The target was the ascorbate-specific PTS system EIIA component from Bacillota, possibly a single domain of it.

Target sequence: MIKKEHIKTIESVGSWEEAIWIASEPLLQDQSITEQYVQKMISNVREMGPYIVISNDIAIPHARPEDGVLKTAVALLKLKDRVVFSPEKSVNTILVLAGSSNGSHINILRDISMILSNKENYQKLIDADDVNVLYTILNGKEV

Starting nanobody, numbered sequentially along the chain: QVQLQESGGGLVQAGGSLRLSCAASGNPYSFDWMGWYRQAPGKEREFVAAILRNGITNYADSVKGRFTISRDNAKNTVYLQMNSLKPEDTAVYYCASILLHYWGQGTQVTVSS

Predicted complex (target, then binder):
């Protein structure tokens, strides 16, 4: 699902917009997405609110494949200090979803949803702050 | 193409209940992340609730505890049960396919005081 170099852990960010930019940096650097894709993810949240916050702890910023996905990819940013999307919505985990087709977009979402549907896996994902641990959780159902 | 058809809106007194439905047709994968938004006159559209295919839900704070989103995967239909309605809930309610950014035409909910 996710490459290890697409996983970052940092202490904090100044805003949710910055969180999306920082989470996207590995995908920009390897040309999986364009800057337009990042800008569109941010504008979607401004126009439609923080719908990308899917739990008390996780946001999944995304736009459409045609908004600038060049190669199918996922990125994760883990924050020690939560970032606020709205007064009562804050997260420590940001998963950038970038599928190069509608099918790839949906398949990534389904993989993420499977992990989140198990409370133990959800809690492991939220509590982890080590890149190797995060990589294992996102790429394996076992250990 | 994806089509989203809302139903169940109407006029109700404060404290009452309504149940909205949204049937999805076309692309079967568009149903994986569904939600409800609303827009009151003169205001920006706001998020109400969302549900993933596996049943994970998210609610706006203004509706938490009063509204319940649910889904019937066999019918490709998502529901919004709205209880303890307030005049502030008056809006056009839109069904959305969140991941693919498709929107319905909306259904009017009017809550009289």
């Amino acid at each position: 699902m996710i490459k290890k170099e697409h996983i970052k852990t940092i202490e904090s960010v100044g805003s949710w917009e910055e969180a999306i930019w920082i989470a996207s940096e590995p995908l920009l650097q390897d040309q999986s997405i364009t800057e337009q894709y990042v800008q569109k993810m941010i504008s979607n949240v401004r126009e439609m609110g923080p719908y990308i916050v899917i739990s008390n702890d996780i946001a999944i910023p995304h736009a459409r494949p045609e908004d600038g996905v060049l190669k199918t990819a996922v990125a994760l940013l883990k924050l020690k200090d939560r970032v606020v999307f709205s007064p009562e919505k804050s997260v420590n985990t940001i998963l950038v979803l970038a599928g190069s087709s509608n099918g790839s977009h949906i398949n990534i979402l389904r993989d993420i949803s499977m992990i989140l549907s198990n409370k133990e896996n959800y809690q492991k994902l939220i509590d982890a702050d080590d890149v190797n641990v995060l990589y294992t959780i996102l790429n394996g159902k076992e250990v | 193409q994806v089509q989203l058809q809302e139903s169940g809106g109407g006029l109700v007194q404060a404290g009452g209940s309504l149940r909205l439905s949204c049937a999805a047709s076309g692309n079967p994968y568009s149903f994986d992340w569904m939600g409800w938004y609303r827009q009151a006159p003169g205001k920006e559209r706001e998020f109400v609730a969302a549900i993933l295919r596996n049943g994970i839900t998210n609610y706006a704070d203004s509706v938490k505890g009063r509204f319940t989103i649910s889904r019937d995967n066999a019918k490709n239909t998502v529901y919004l049960q709205m209880n303890s309605l307030k005049p502030e809930d008056t809006a056009v309610y839109y069904c959305a396919s969140i991941l693919l950014h498709y929107w319905g035409q909306g259904t009017q909910v009017t809550v009289s005081s």

All structures here were computed, not measured, and each reported outcome rests on how a structure prediction model scored the interface.

Round 1 made the mutation L52->Q in the binder's CDR2, where the leucine had packed against L109 on a target helix. The variant was expected to be a much weaker binder than the starting design. It could not be placed on the target with confidence, so there were no new contacts to read. Glutamine probably brought a polar amide into a spot that favored nonpolar packing.

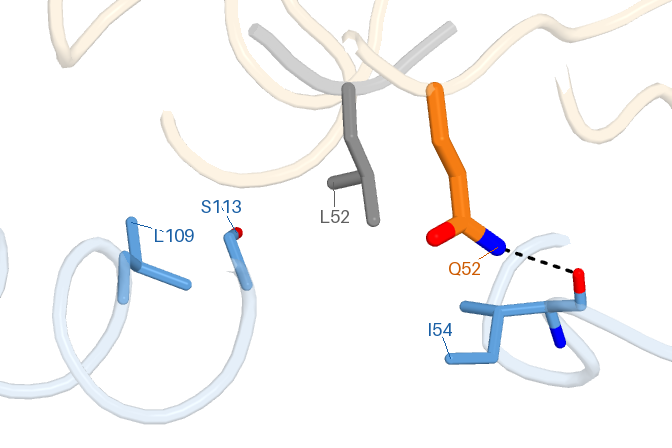
L52->Q beside target I54, L109 and S113, with the old side chain in gray, the new one in orange and the target's residues in blue. The close-ups each come from a single predicted structure, whose polar contacts are dashed; the discussion ignores those that don't recur across predictions.

Round 2 went back to the starting design for D32->T/Y102->W. In CDR1, D32 had formed a salt bridge with target R110 and rested on I106, while the binder's Y102, in CDR3, only grazed the target's N102. The pair was inferior by the score. The binder shifted, T32 hydrogen-bonded to target S113, and W102 found no lasting partner. Binder W33 also came away from target H62 and L109. Losing the salt bridge may have loosened the original arrangement, though the two mutations could not be judged separately.

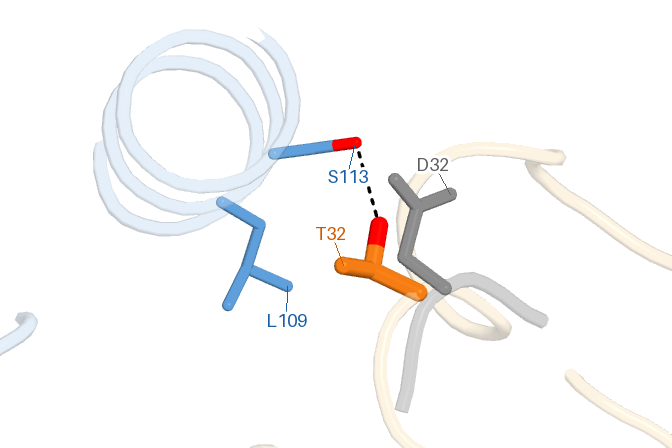
D32->T near target L109 and S113, with the old binder laid onto the new pose.

Round 3 tried F31->I, at a CDR1 position that had no consistent contact with the target. The score was essentially unchanged, and the starting design remained the best design so far. I31 did not engage the target either, although binder H101 picked up a contact with target Y51. With neither side chain in the interface, the exchange probably had little to act on.

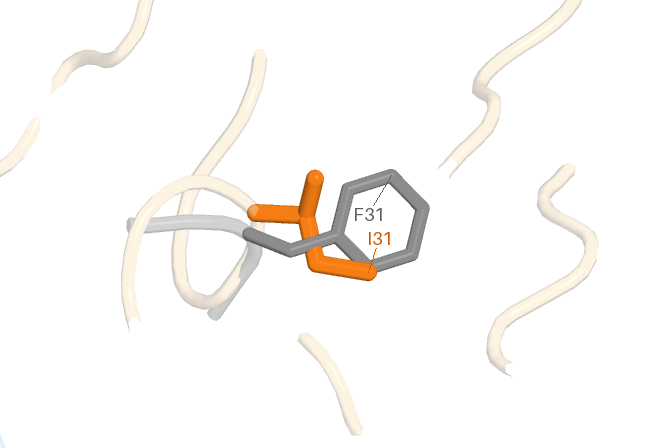
F31->I, with no target residue close enough to be drawn.

Round 4 combined W33->Q/H101->A. The CDR1 tryptophan had lain across target I52, I54, I60, H62 and L109, and the CDR3 histidine had touched target N44, H62 and A63. This combination was expected to hurt badly, and no reliable binding arrangement emerged. Glutamine could hardly have covered a largely hydrophobic patch as the broad indole ring did, and alanine had less reach than histidine. Either loss, or both, could have been responsible.

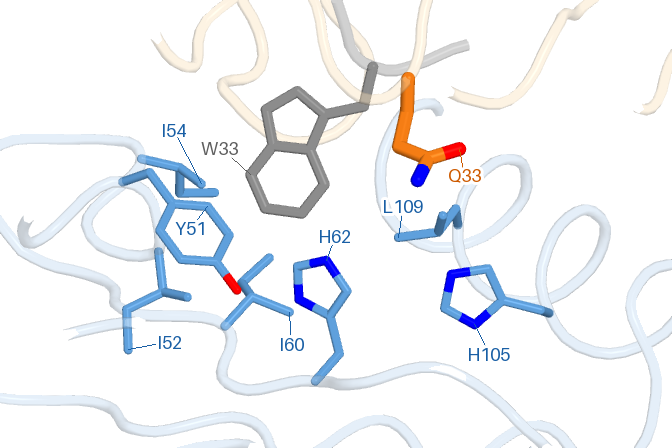
W33->Q among target Y51, I52, I54, I60, H62, H105 and L109.

In round 5 the mutation was N58->D. This CDR2 asparagine had made hydrogen bonds to target K89 and to the backbone of target V53. By the score the variant was far inferior, and its position on the target was uncertain. A negative charge near a lysine might have seemed attractive, but aspartate lacks the amide's ability to donate a hydrogen bond. The site probably needed a side chain that could both donate and accept.

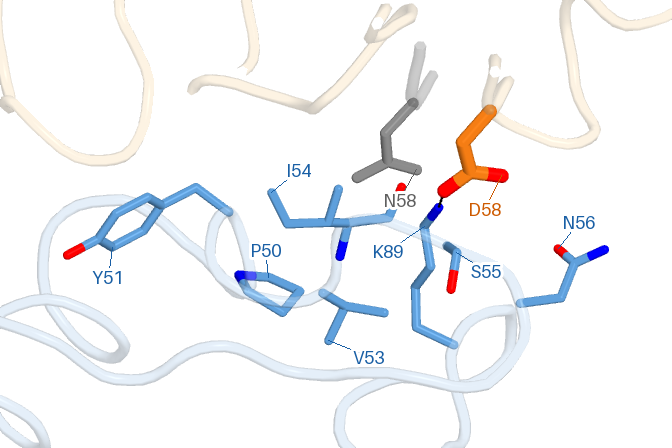
N58->D near target Y51, V53, I54 and K89.

Round 6 tested D32->Y alone, replacing the aspartate that touched target I106 and paired with R110. The result was expected to be a weaker binder. The tyrosine packed against target I106, L109 and R110, and the binder's R53 no longer sat close to the similarly charged R110. Both changes looked helpful in principle, yet they apparently did not make up for the missing salt bridge.

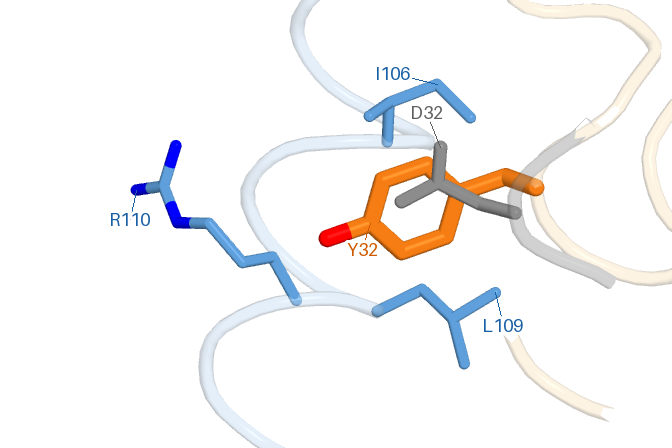
D32->Y beside target I106, L109 and R110.

Round 7 returned to the binder leucine that lay against target L109, this time with L52->T. The mutation was expected to hurt, though less than glutamine had. T52 touched target I54 instead of L109, and binder H101 gained a contact with target Y51. Threonine was probably too short and polar to take over the leucine's role. Together, the two substitutions suggested that this position wanted a hydrophobic side chain long enough to reach the helix.

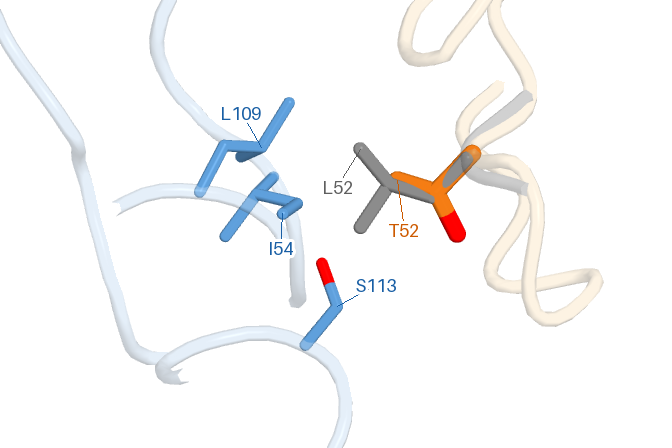
L52->T near target I54, L109 and S113.

Round 8 introduced N58->F in place of the asparagine bonded to target K89 and the V53 backbone. A much weaker binder was predicted, with no dependable model of the complex. A phenyl ring could make neither hydrogen bond and was considerably bulkier. As with aspartate, the likely problem was the loss of the amide's particular bonding pattern.

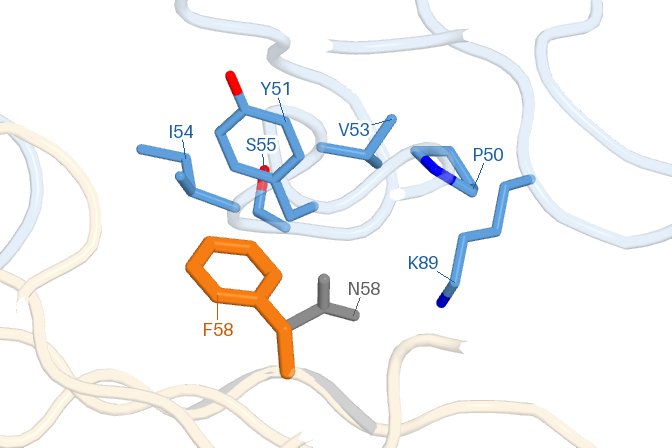
N58->F near target Y51, V53, I54 and K89, with the variant laid onto the earlier design's pose.

Round 9 changed two CDR1 residues, Y29->F/W33->S. Y29 had rested on target I106, and W33 had covered the patch formed by target I52, I54, I60, H62 and L109. The variant proved far inferior by the score and could not be confidently positioned. Shrinking tryptophan to serine was a much more drastic change than removing a tyrosine hydroxyl, which made it the likelier cause, although this round did not isolate it.

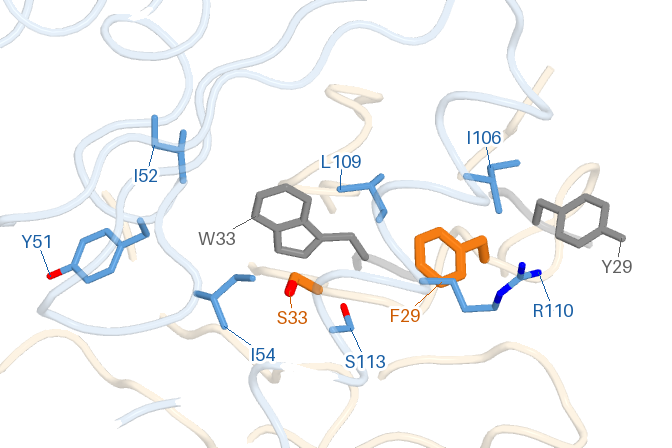
Y29->F/W33->S with target Y51, I52, I54, I106, L109, R110 and S113.

Round 10 made D32->N, keeping the shape of the residue that met target I106 and R110 while removing its charge. This was expected to hurt severely, and no trustworthy pose was found. Every replacement for D32 so far had been neutral, which pointed to the salt bridge as the feature that mattered. The contacts did not explain why asparagine fared worse than tyrosine.

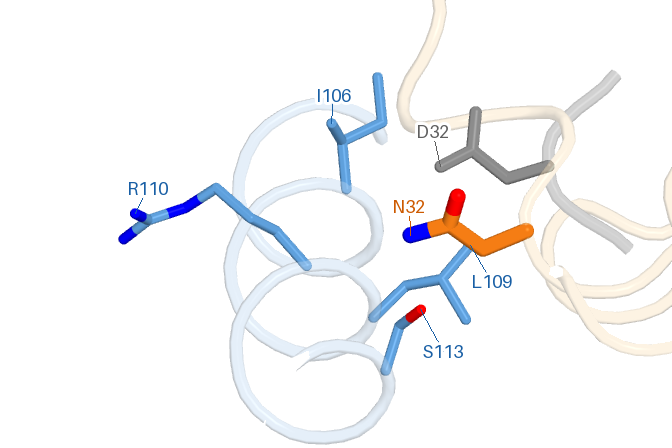
D32->N near target I106, L109, R110 and S113.

Round 11 tried L100->F in CDR3, where the leucine had touched only target N102. The variant was superior by the score and became the best design so far. F100 kept that contact, spread onto target P65, H105 and I106, and formed a hydrogen bond from its backbone to target R64. The larger, flat ring probably filled space between the target's loop and helix that leucine had left open. The new bond involved the binder's main chain, so it may have reflected a better seating of CDR3.

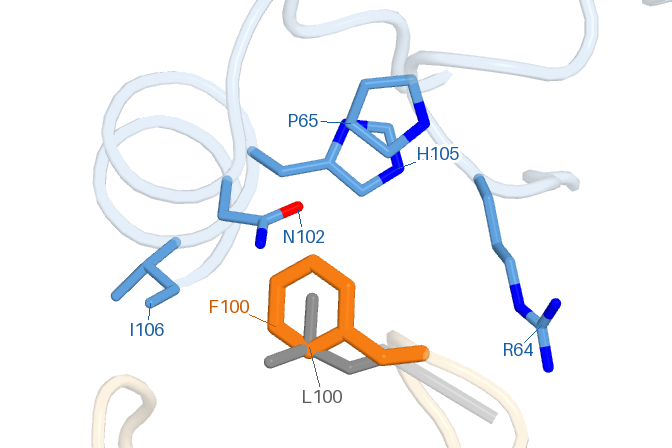
L100->F among target R64, P65, N102, H105 and I106.

Round 12 applied Y59->F/F100->G to the new design. The backbone of Y59, in CDR2, had been hydrogen-bonded to target K89, and F100 had held its backbone bond to R64 and its packing on P65, N102, H105 and I106. The pair was expected to give a far weaker binder and was not kept. Neither new residue stayed in contact with the target, and binder L99 lost touch with target L97. Glycine removed the ring and probably made CDR3 more flexible, a plausible main cause. The bond to K89 was lost too, however, so the mutation at position 59 could have contributed.

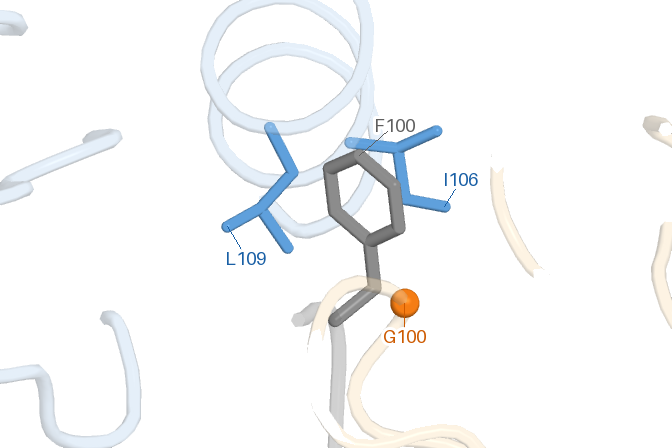
F100->G near target I106 and L109, with the old binder laid onto the new pose.

Round 13 swapped two CDR3 neighbors, I98->L/L99->I, again in the design carrying F100. I98 had packed on target Y51 and made a backbone hydrogen bond to H62, while L99 had sat against target H62, L97, H105, I106 and L109. The swap was expected to help, and it was carried forward as the best design so far. L98 kept the same partners, and I99 kept all but L97. Elsewhere, the binder's framework Y37 gained a hydrogen bond to the backbone of target M48, and binder Y29 reached target G103. Since the mutations altered branching without altering size, they may have let the binder settle more comfortably. The contacts at the two positions did not explain the gain, and neither mutation could be credited alone.

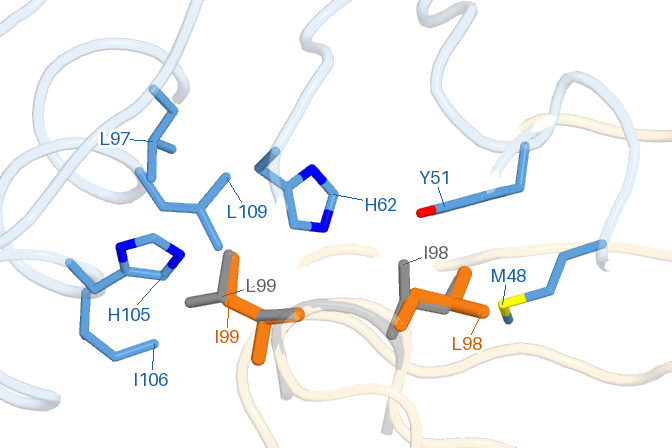
I98->L/L99->I among target M48, Y51, H62, L97, H105, I106 and L109.

Round 14 tested Y29->F by itself on that design, in which the tyrosine lay against target N102, G103 and I106. The score hardly moved, so the tyrosine stayed. F29 kept the same partners, and binder W33 added a contact with target Y51. The hydroxyl appeared dispensable, which supported W33->S as the main cause in round 9, although the CDR3 sequence had changed since then.

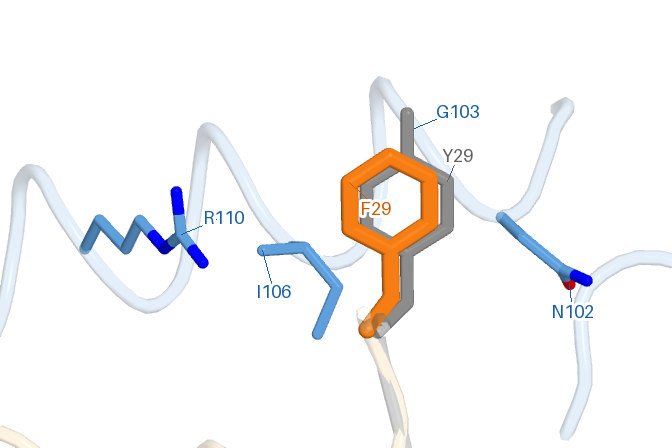
Y29->F beside target N102, G103, I106 and R110.

Round 15 put a larger ring on the same patch of target N102, G103 and I106, with Y29->W. The mutation was expected neither to help nor to hurt appreciably, and it was not adopted. W29 touched the same residues, while binder D32 added packing on target R110 and binder I99 on target L97. This site seemed to accept any of the aromatic rings tried, without rewarding extra size.

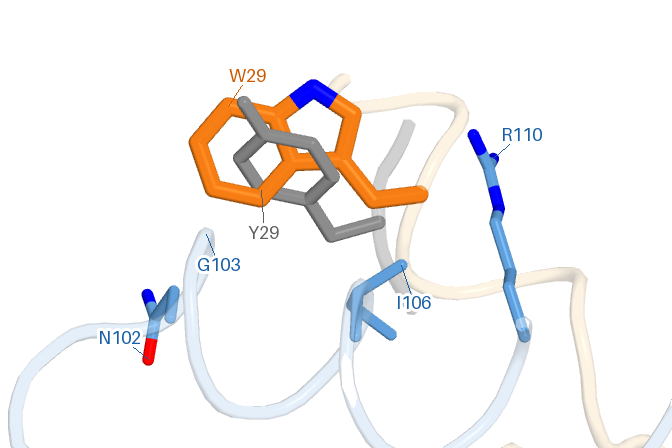
Y29->W beside target N102, G103, I106 and R110.

Round 16 paired D32->N/W33->F. In the best design so far, D32 had touched target I106 and held the salt bridge to R110, and W33 had packed on target I52, I54, H62 and L109. The score ranked the variant as far inferior, and its placement on the target was unresolved. D32->N had already produced such a result alone in the starting design, so the lost charge could have been sufficient. Whether phenylalanine could stand in for W33 remained open.

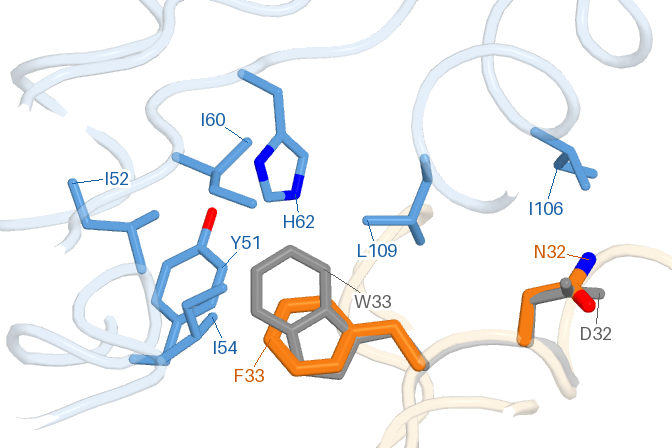
D32->N/W33->F among target Y51, I52, I54, I60, H62, I106 and L109.

The best design overall came from round 13 and carried I98->L/L99->I/L100->F, all in CDR3. It was expected to be a much stronger binder than the starting nanobody, although its predicted interface was only moderately confident.

Final sequence: QVQLQESGGGLVQAGGSLRLSCAASGNPYSFDWMGWYRQAPGKEREFVAAILRNGITNYADSVKGRFTISRDNAKNTVYLQMNSLKPEDTAVYYCASLIFHYWGQGTQVTVSS

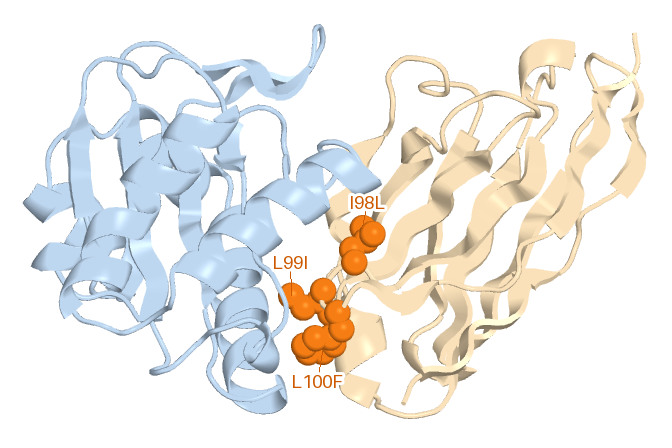
The whole final complex, with the target in pale blue, the binder in pale orange and the side chains that differ from the start as orange spheres.

For this target, the predictions favored a hydrophobic center held by specific polar contacts. In CDR3, they preferred phenylalanine at binder position 100, against target P65, N102, H105 and I106. Beside it they preferred the pair L98 and I99, the first on target Y51 and the second on H62 and the helix face of H105, I106 and L109. They also favored keeping binder L52 on target L109 and binder W33 over target I52, I54, H62 and L109, though the tryptophan was never replaced alone. The clearest polar preferences were a negative charge at binder position 32, facing target R110, and asparagine at binder position 58, linking target K89 and the V53 backbone.

Binder position 29 accepted tyrosine, phenylalanine or tryptophan about equally, and position 31 tolerated isoleucine. The changes that the predictions disfavored were neutralizing D32, replacing the N58 amide with an acid or a ring, putting a polar residue at position 52 and, on the evidence of paired mutations, trading the large rings at positions 33 and 100 for small or polar residues.